Student: How does a nanobody grip an exposed strand of the heavy-metal-associated domain-containing protein, where polar groups mingle with small nonpolar patches and water competes for every hydrogen bond?

The target is: MRTILLFMSLFVALNINAQDKGVKTATIAVKGNCEECKKRIENAADIKGVKLAVWDETTQAVTVTYKTDKVTLEQIEKAIAASGHDVGSIKGNDVSYNKLPSCCKYRDKKCELPKK

The starting nanobody is: QVQLVESGGSLVQPGGSLRLSCAASGRTSGILVVGWFRQAPGKEREFVAAINTIVGTTNYADSAKGRFTLSRDNTKNTVYLQMNSLKPDDTAVYYCAASHVVTDDFDESNFKYWGQGTQVTVSS

Structure prediction before any mutation:
């Protein structure tokens, strides 16, 4: 008797409930030029309520997984902008941007640095 | 910073077709999603279709699936909504919307930029 399918269905249902209760994934446009930018963006995005942040230079976007009852996308965007990186519709903070290493000065360069 | 201009809205007979265009200008390099919403008189604005500009994946509302097709011309920063088999229930103002953020839903609050809308009227 093949009753294995019944037990697997029950376990899958439990996972669905956890997914609905406050963890979301979003991808946000974030400008950067290099691996040092990747570290800075990911560190800046790592505020309370953010479970994971991964920035990809090729897509020029960060993917964040976050607890919706702890943090909003706007708060995550503002944190990244404070580090000097343009994020979504928010320009990176000018003072922080001017302190970036030369390889991270994306406003002055149109993807002229080596990608990898 | 991003401007969206819709065109192509018109009066059309039931069963007819229209192609809507949405041209984006300004700081478009970080736009990750472009979509269409519509609002019929006395109703809430509703999602119609969206395209992810990174992977090219399209998503359609149930009311649009099978009749409407999204496409994108990467060289012109333009998205097209081909609408076939139009019904009176499709009568609405159609809005182009765009965002620097892609989420797993298409709630209108996730879209930061909006066009002024183009009227589509389906009547005999």

Tutor: The starting design bonds to that strand backbone to backbone through CDR3, with CDR1 and CDR2 alongside. Every structure and binding effect here is computed, and none has been tested experimentally. Numbering is sequential along each chain, and substitutions are always in the binder.

Student: The first round puts methionine in place of Leu32, serine in place of His100 and leucine in place of Tyr113. What happens?

Tutor: Leu32 covers target Thr27, Ile28 and Ala29. His100 pairs its backbone with target Ala29 and rests against Gly88 and Ser89, while Tyr113 grazes that serine. The combination is predicted to weaken binding greatly, leaving no reliable pose. Lost packing is a plausible cause.

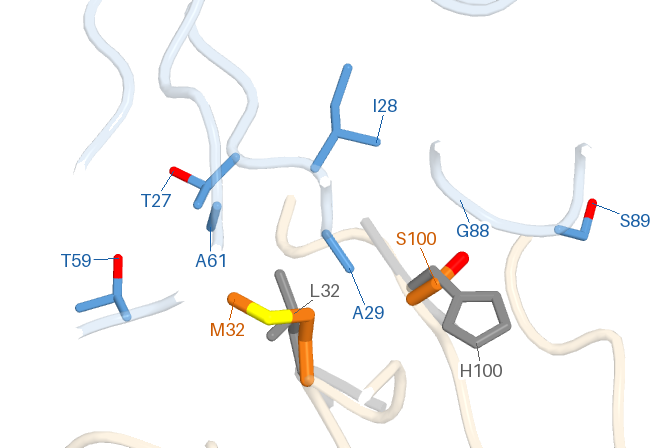
Serine at 100 and methionine at 32 near target Ile28, Ala29 and Gly88, with old side chains gray, new ones orange and target residues blue. Each close-up shows one of several predicted models, with close polar atoms joined by dashes; a bond that most other predictions lack is treated as absent in the text.

Student: What about serine in place of Leu32, tyrosine in place of Ile54 and tryptophan in place of Tyr113?

Tutor: Ile54 leans on target Thr59. This set is expected to hurt badly, and no convincing complex emerges. Serine offers little nonpolar surface, and the larger rings may fit poorly.

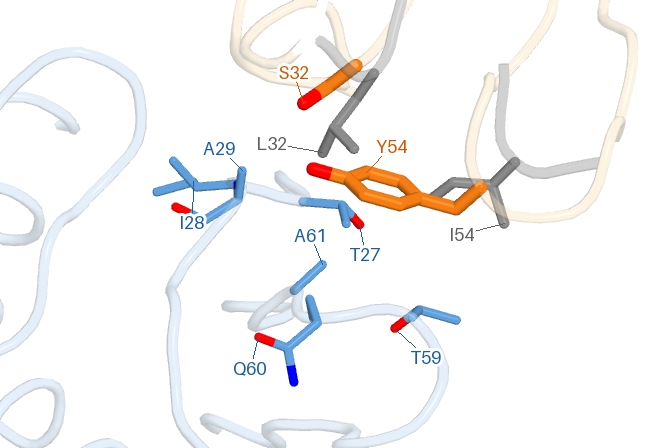
Tyrosine at 54 and serine at 32, with target Ile28 and Thr59.

Student: And lysine in place of Gly30, valine in place of Ile54 and serine in place of Asp105?

Tutor: Gly30 brushes target Ala29, and Asp105 forms a salt bridge with target Lys24. Predicted binding weakens sharply. The placement is uncertain, but losing that charge pair could contribute.

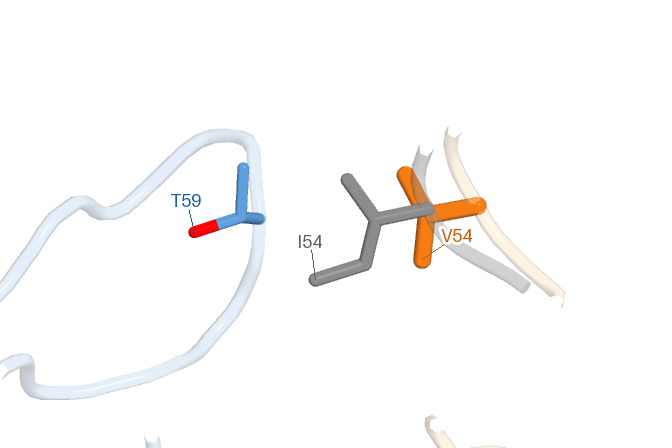
Valine at 54 beside target Thr59.

Student: Suppose serine goes in place of Gly30 and glutamine in place of His100, both beside target Ala29?

Tutor: That is expected to hurt severely, with no dependable pose. Glutamine retains the backbone groups, so the histidine ring or glycine's flexibility may matter.

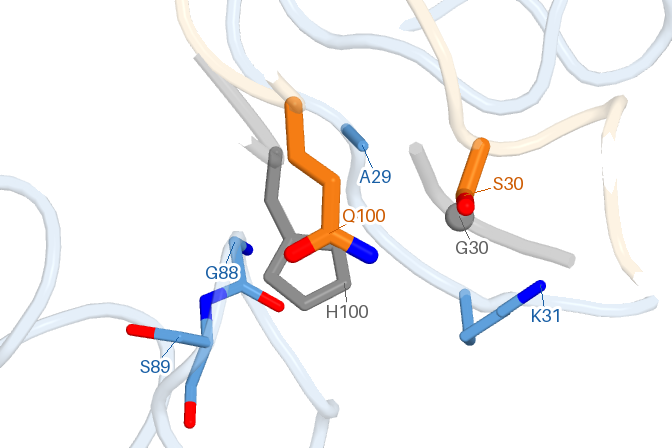
Glutamine at 100 and serine at 30, with target Ala29 and Gly88.

Student: How about phenylalanine in place of Arg27 and alanine in place of Val102?

Tutor: Arg27 has no steady partner, while Val102 bonds to the backbone of target Thr27. Predicted binding is about unchanged, so the starting design remains the current lead. Phe27 grazes target Lys31, and Ala102 keeps the backbone bond, which presumably needs little side chain.

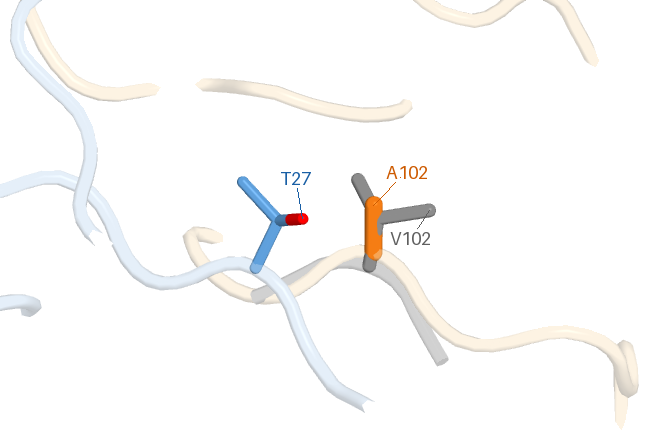
Alanine at 102 beside target Thr27.

Student: What comes of asparagine in place of Gly30, by target Ala29, and proline in place of Ser109, which lacks steady contact?

Tutor: They are expected to make little difference. Asn30 hydrogen-bonds to target Lys31 and the Gly88 backbone. Binder Ser29 also bonds to Lys31, and His100 gains a bond to target Glu77 but loses its Ser89 packing. The new bonds may only repay the cost of displacing water.

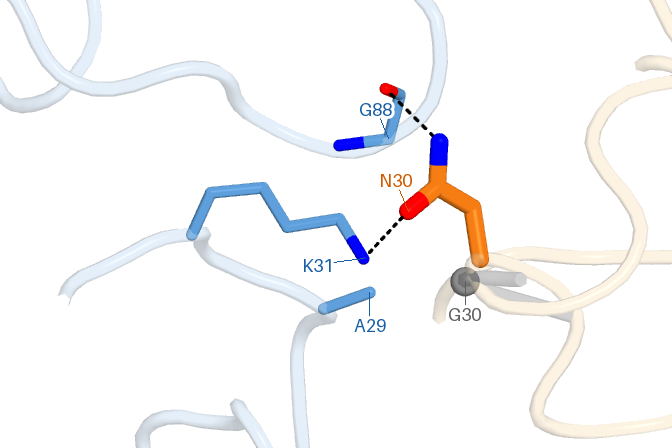
Asparagine at 30, with target Ala29, Lys31 and Gly88.

Student: And proline in place of Ser29, which skims target Lys31, with isoleucine in place of Val102?

Tutor: Predicted binding holds about level, and neither is kept. Pro29 rests on target Lys31, and Ile102 adds packing against target Thr27, apparently too little to matter.

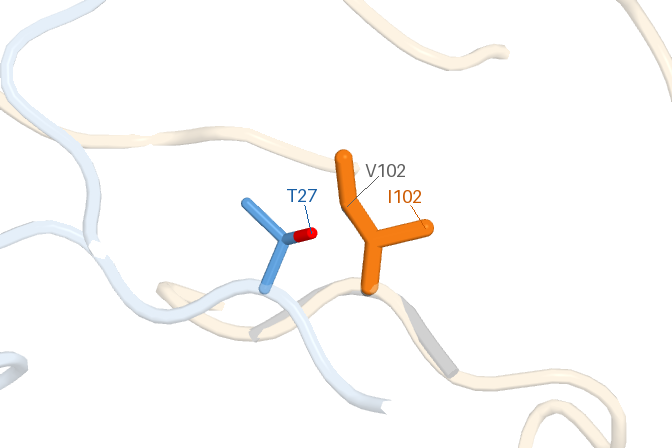
Isoleucine at 102 beside target Thr27.

Student: What about arginine in place of Leu32, serine in place of Val101 and aspartate in place of Tyr113?

Tutor: Leu32 and Val101 both touch target Ile28. Binding is predicted to weaken greatly, without a credible pose. Polar replacements probably suit that hydrocarbon side chain poorly.

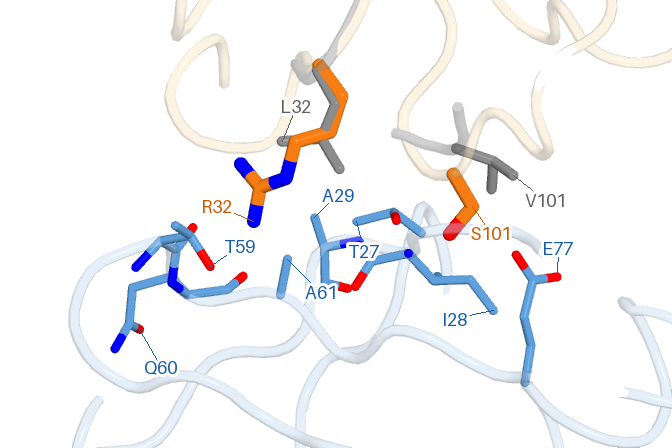
Arginine at 32 and serine at 101, with target Thr27, Ile28 and Ala29.

Student: Then alanine in place of Ser29, isoleucine in place of Leu32 and lysine in place of Val102?

Tutor: The originals lie along the target from Thr27 to Lys31. Replacing them is expected to hurt heavily. No clear arrangement emerges, though isoleucine's different branching or lysine's charge could be responsible.

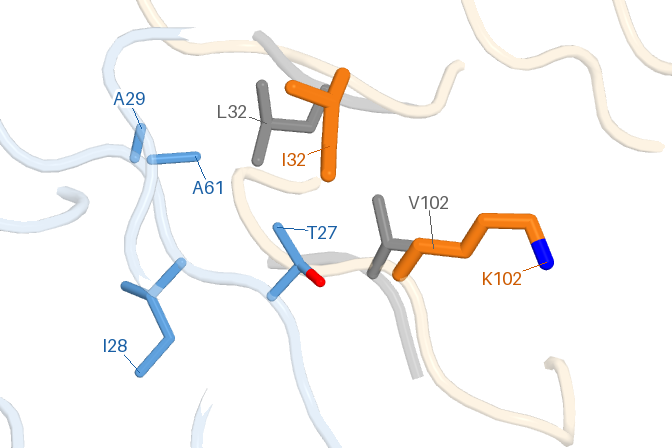
Isoleucine at 32 and lysine at 102, with target Thr27 and Ile28.

Student: How does the round with tyrosine in place of Leu32, leucine in place of Ile54 and isoleucine in place of Lys112 fare?

Tutor: Besides two packing residues, it changes one that grazes target Ser89. Predicted binding is far weaker and the pose unresolved. Nonpolar surface may be useful here only in particular shapes.

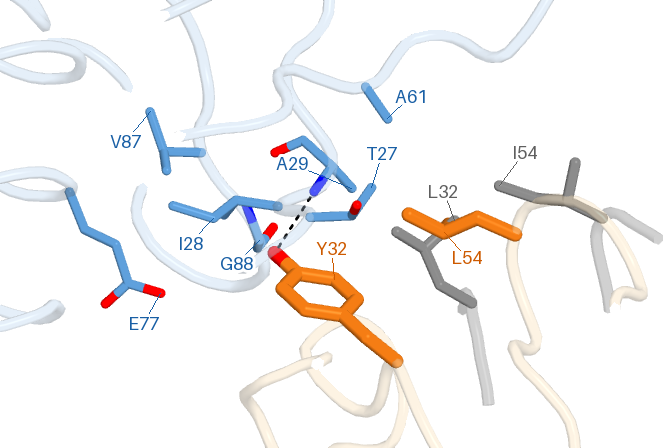
Tyrosine at 32 and leucine at 54, with target Ile28, Ala29 and Ala61.

Student: And glycine in place of both Arg27 and Leu32, with glutamate in place of Asp105, the partner of target Lys24?

Tutor: This is expected to hurt greatly, with no trustworthy placement. Glutamate keeps the charge, so leucine's lost packing or a floppier CDR1 seems a likelier cause.

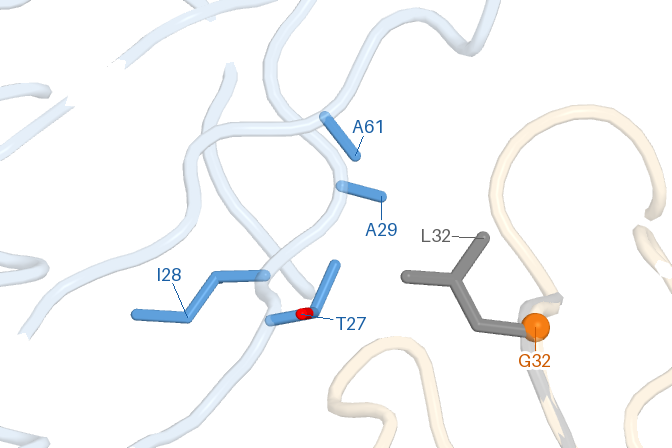
Glycine at 32, with target Thr27, Ile28 and Ala29.

Student: What of glycine in place of Ile54, against target Thr59, and tyrosine in place of Asp104, which brushes target Thr25?

Tutor: The pair is predicted to weaken binding markedly. Without a settled pose, missing packing and added bulk both remain possible explanations.

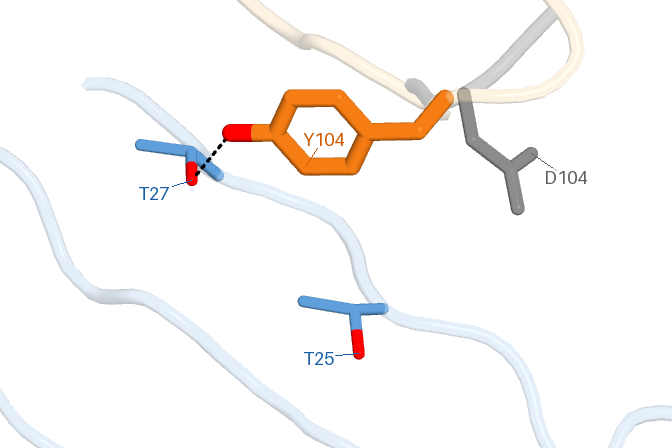
Tyrosine at 104, with target Thr25 and Thr27.

Student: What about isoleucine in place of Val102, arginine in place of Thr103 and glutamate in place of Asp104?

Tutor: Thr103 only skims target Thr25, Ala26 and Leu73, while its neighbors meet Thr27 and Thr25. The trio is predicted to strengthen binding and becomes the current lead. Ile102 keeps the backbone bond, and Arg103 lies against target Leu73. Glu104 packs against target Lys24 and Thr25 and hydrogen-bonds to the Thr25 backbone. Longer side chains probably reach surface that shorter ones miss, although no substitution is isolated.

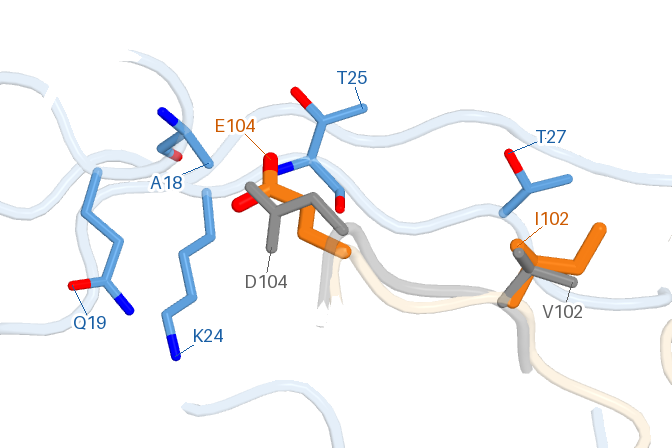
Isoleucine at 102 and glutamate at 104, with target Lys24, Thr25 and Thr27.

Student: From there, what about arginine in place of Ser29, aspartate in place of Glu104 and lysine in place of Tyr113?

Tutor: Glu104 holds target Thr25, while the other two lightly touch target Lys31 and Ser89. The set is expected to hurt. Arg29 meets target Gln60, Ile102 gains packing on target Thr27, and Lys113 has no steady contact. Asp104 trades glutamate's contacts for a salt bridge with target Lys24, suggesting that reach may matter more than charge pairing.

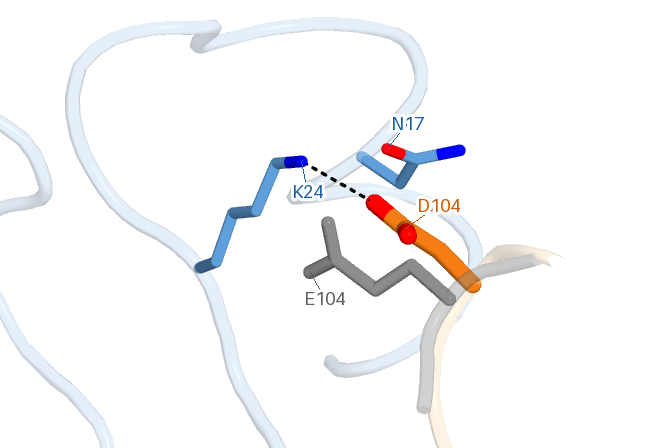
Aspartate at 104, with target Asn17 and Lys24.

Student: And isoleucine in place of Val33 with glycine in place of Asn110, where neither original steadily touches the target?

Tutor: Together they are expected to help, and both join the current lead. Neither gains a steady contact, so the interface doesn't explain it. They might influence how the loops sit.

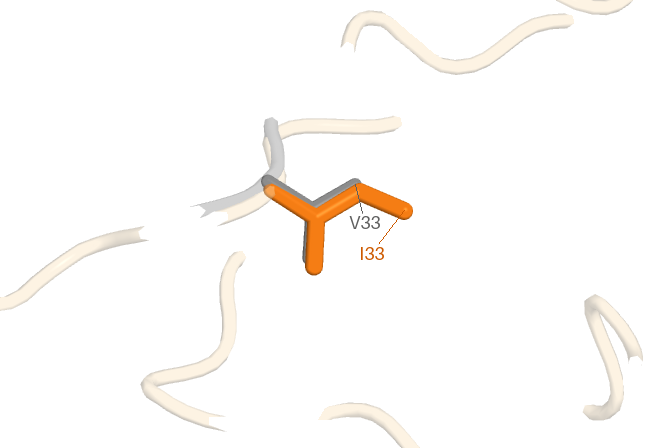
Isoleucine at 33, with no target residue close enough to draw.

Student: What follows from alanine in place of Arg27, aspartate in place of Leu32 and lysine in place of Arg103?

Tutor: Arg27 now sits near the like charge of target Lys31, Leu32 still covers the strand, and Arg103 touches target Leu73. Predicted binding weakens drastically, leaving no reliable pose. Putting a carboxylate on the nonpolar patch may outweigh any relief of repulsion.

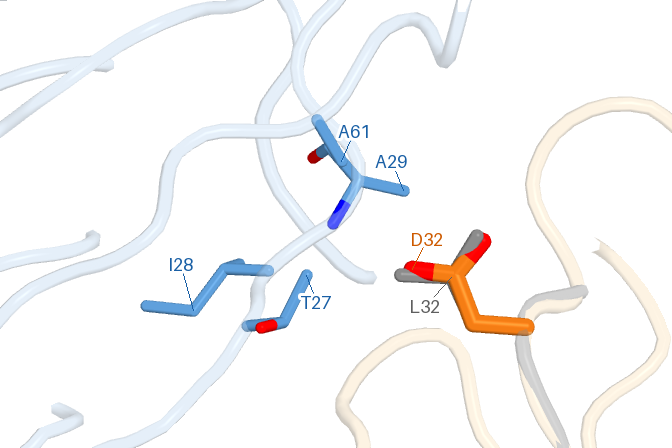
Aspartate at 32, with target Thr27, Ile28 and Ala29.

Student: How about serine in place of Arg27 and asparagine in place of Ser29, both near target Lys31, with alanine in place of Leu32?

Tutor: They are expected to hurt badly, and the complex is poorly defined. Alanine may be too short to cover leucine's patch.

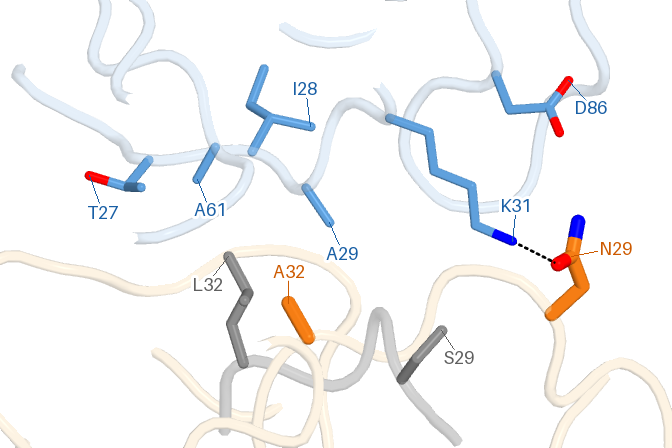
Alanine at 32 and asparagine at 29, with target Ile28, Ala29 and Lys31.

Student: And leucine in place of His100 with threonine in place of Lys112?

Tutor: Both originals rest against target Ser89, and Lys112 now hydrogen-bonds to it. Binding is predicted to weaken severely. No firm pose emerges, perhaps because both holds on that loop are disturbed.

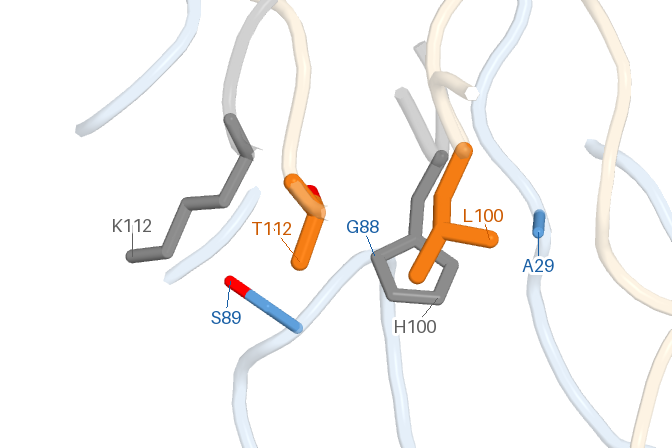
Leucine at 100 and threonine at 112, with target Ala29, Gly88 and Ser89.

Student: Which design comes out best overall?

Tutor: The one carrying Ile33, Ile102, Arg103, Glu104 and Gly110. It is predicted to bind far better than the start, with moderate confidence in its interface.

Its sequence is: QVQLVESGGSLVQPGGSLRLSCAASGRTSGILIVGWFRQAPGKEREFVAAINTIVGTTNYADSAKGRFTLSRDNTKNTVYLQMNSLKPDDTAVYYCAASHVIREDFDESGFKYWGQGTQVTVSS

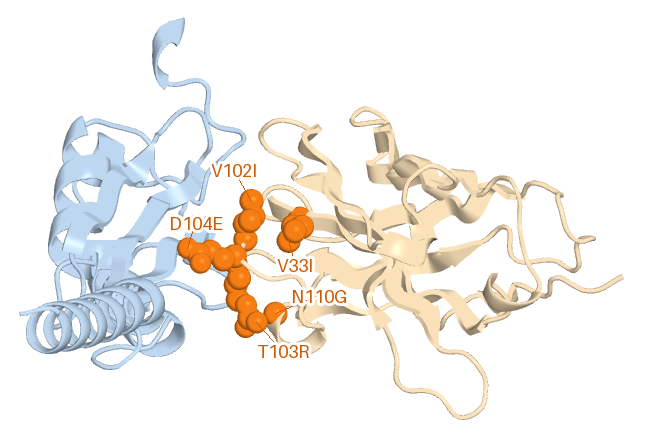
The whole final complex, with the target pale blue, the binder pale orange and side chains that differ from the start as orange spheres.

Student: So what does this target want from a binder?

Tutor: The predictions favor backbone pairing from binder positions 100 and 102 to target Ala29 and Thr27, flanked by aliphatic packing: Leu32 and Val101 on target Ile28, and Ile54 on target Thr59. His100 and Lys112 hold the target loop at Ser89. Position 102 tolerates alanine, valine or isoleucine, while long side chains at 103 and 104, arginine and glutamate here, reach target Leu73, Lys24 and Thr25. Ile33 and Gly110 are favored as a pair, for unclear reasons.

The predictions argue against replacing Leu32, Ile54 or His100, even with similar residues, although those substitutions always come with others. Extra hydrogen bonds around target Lys31 bring no clear predicted gain.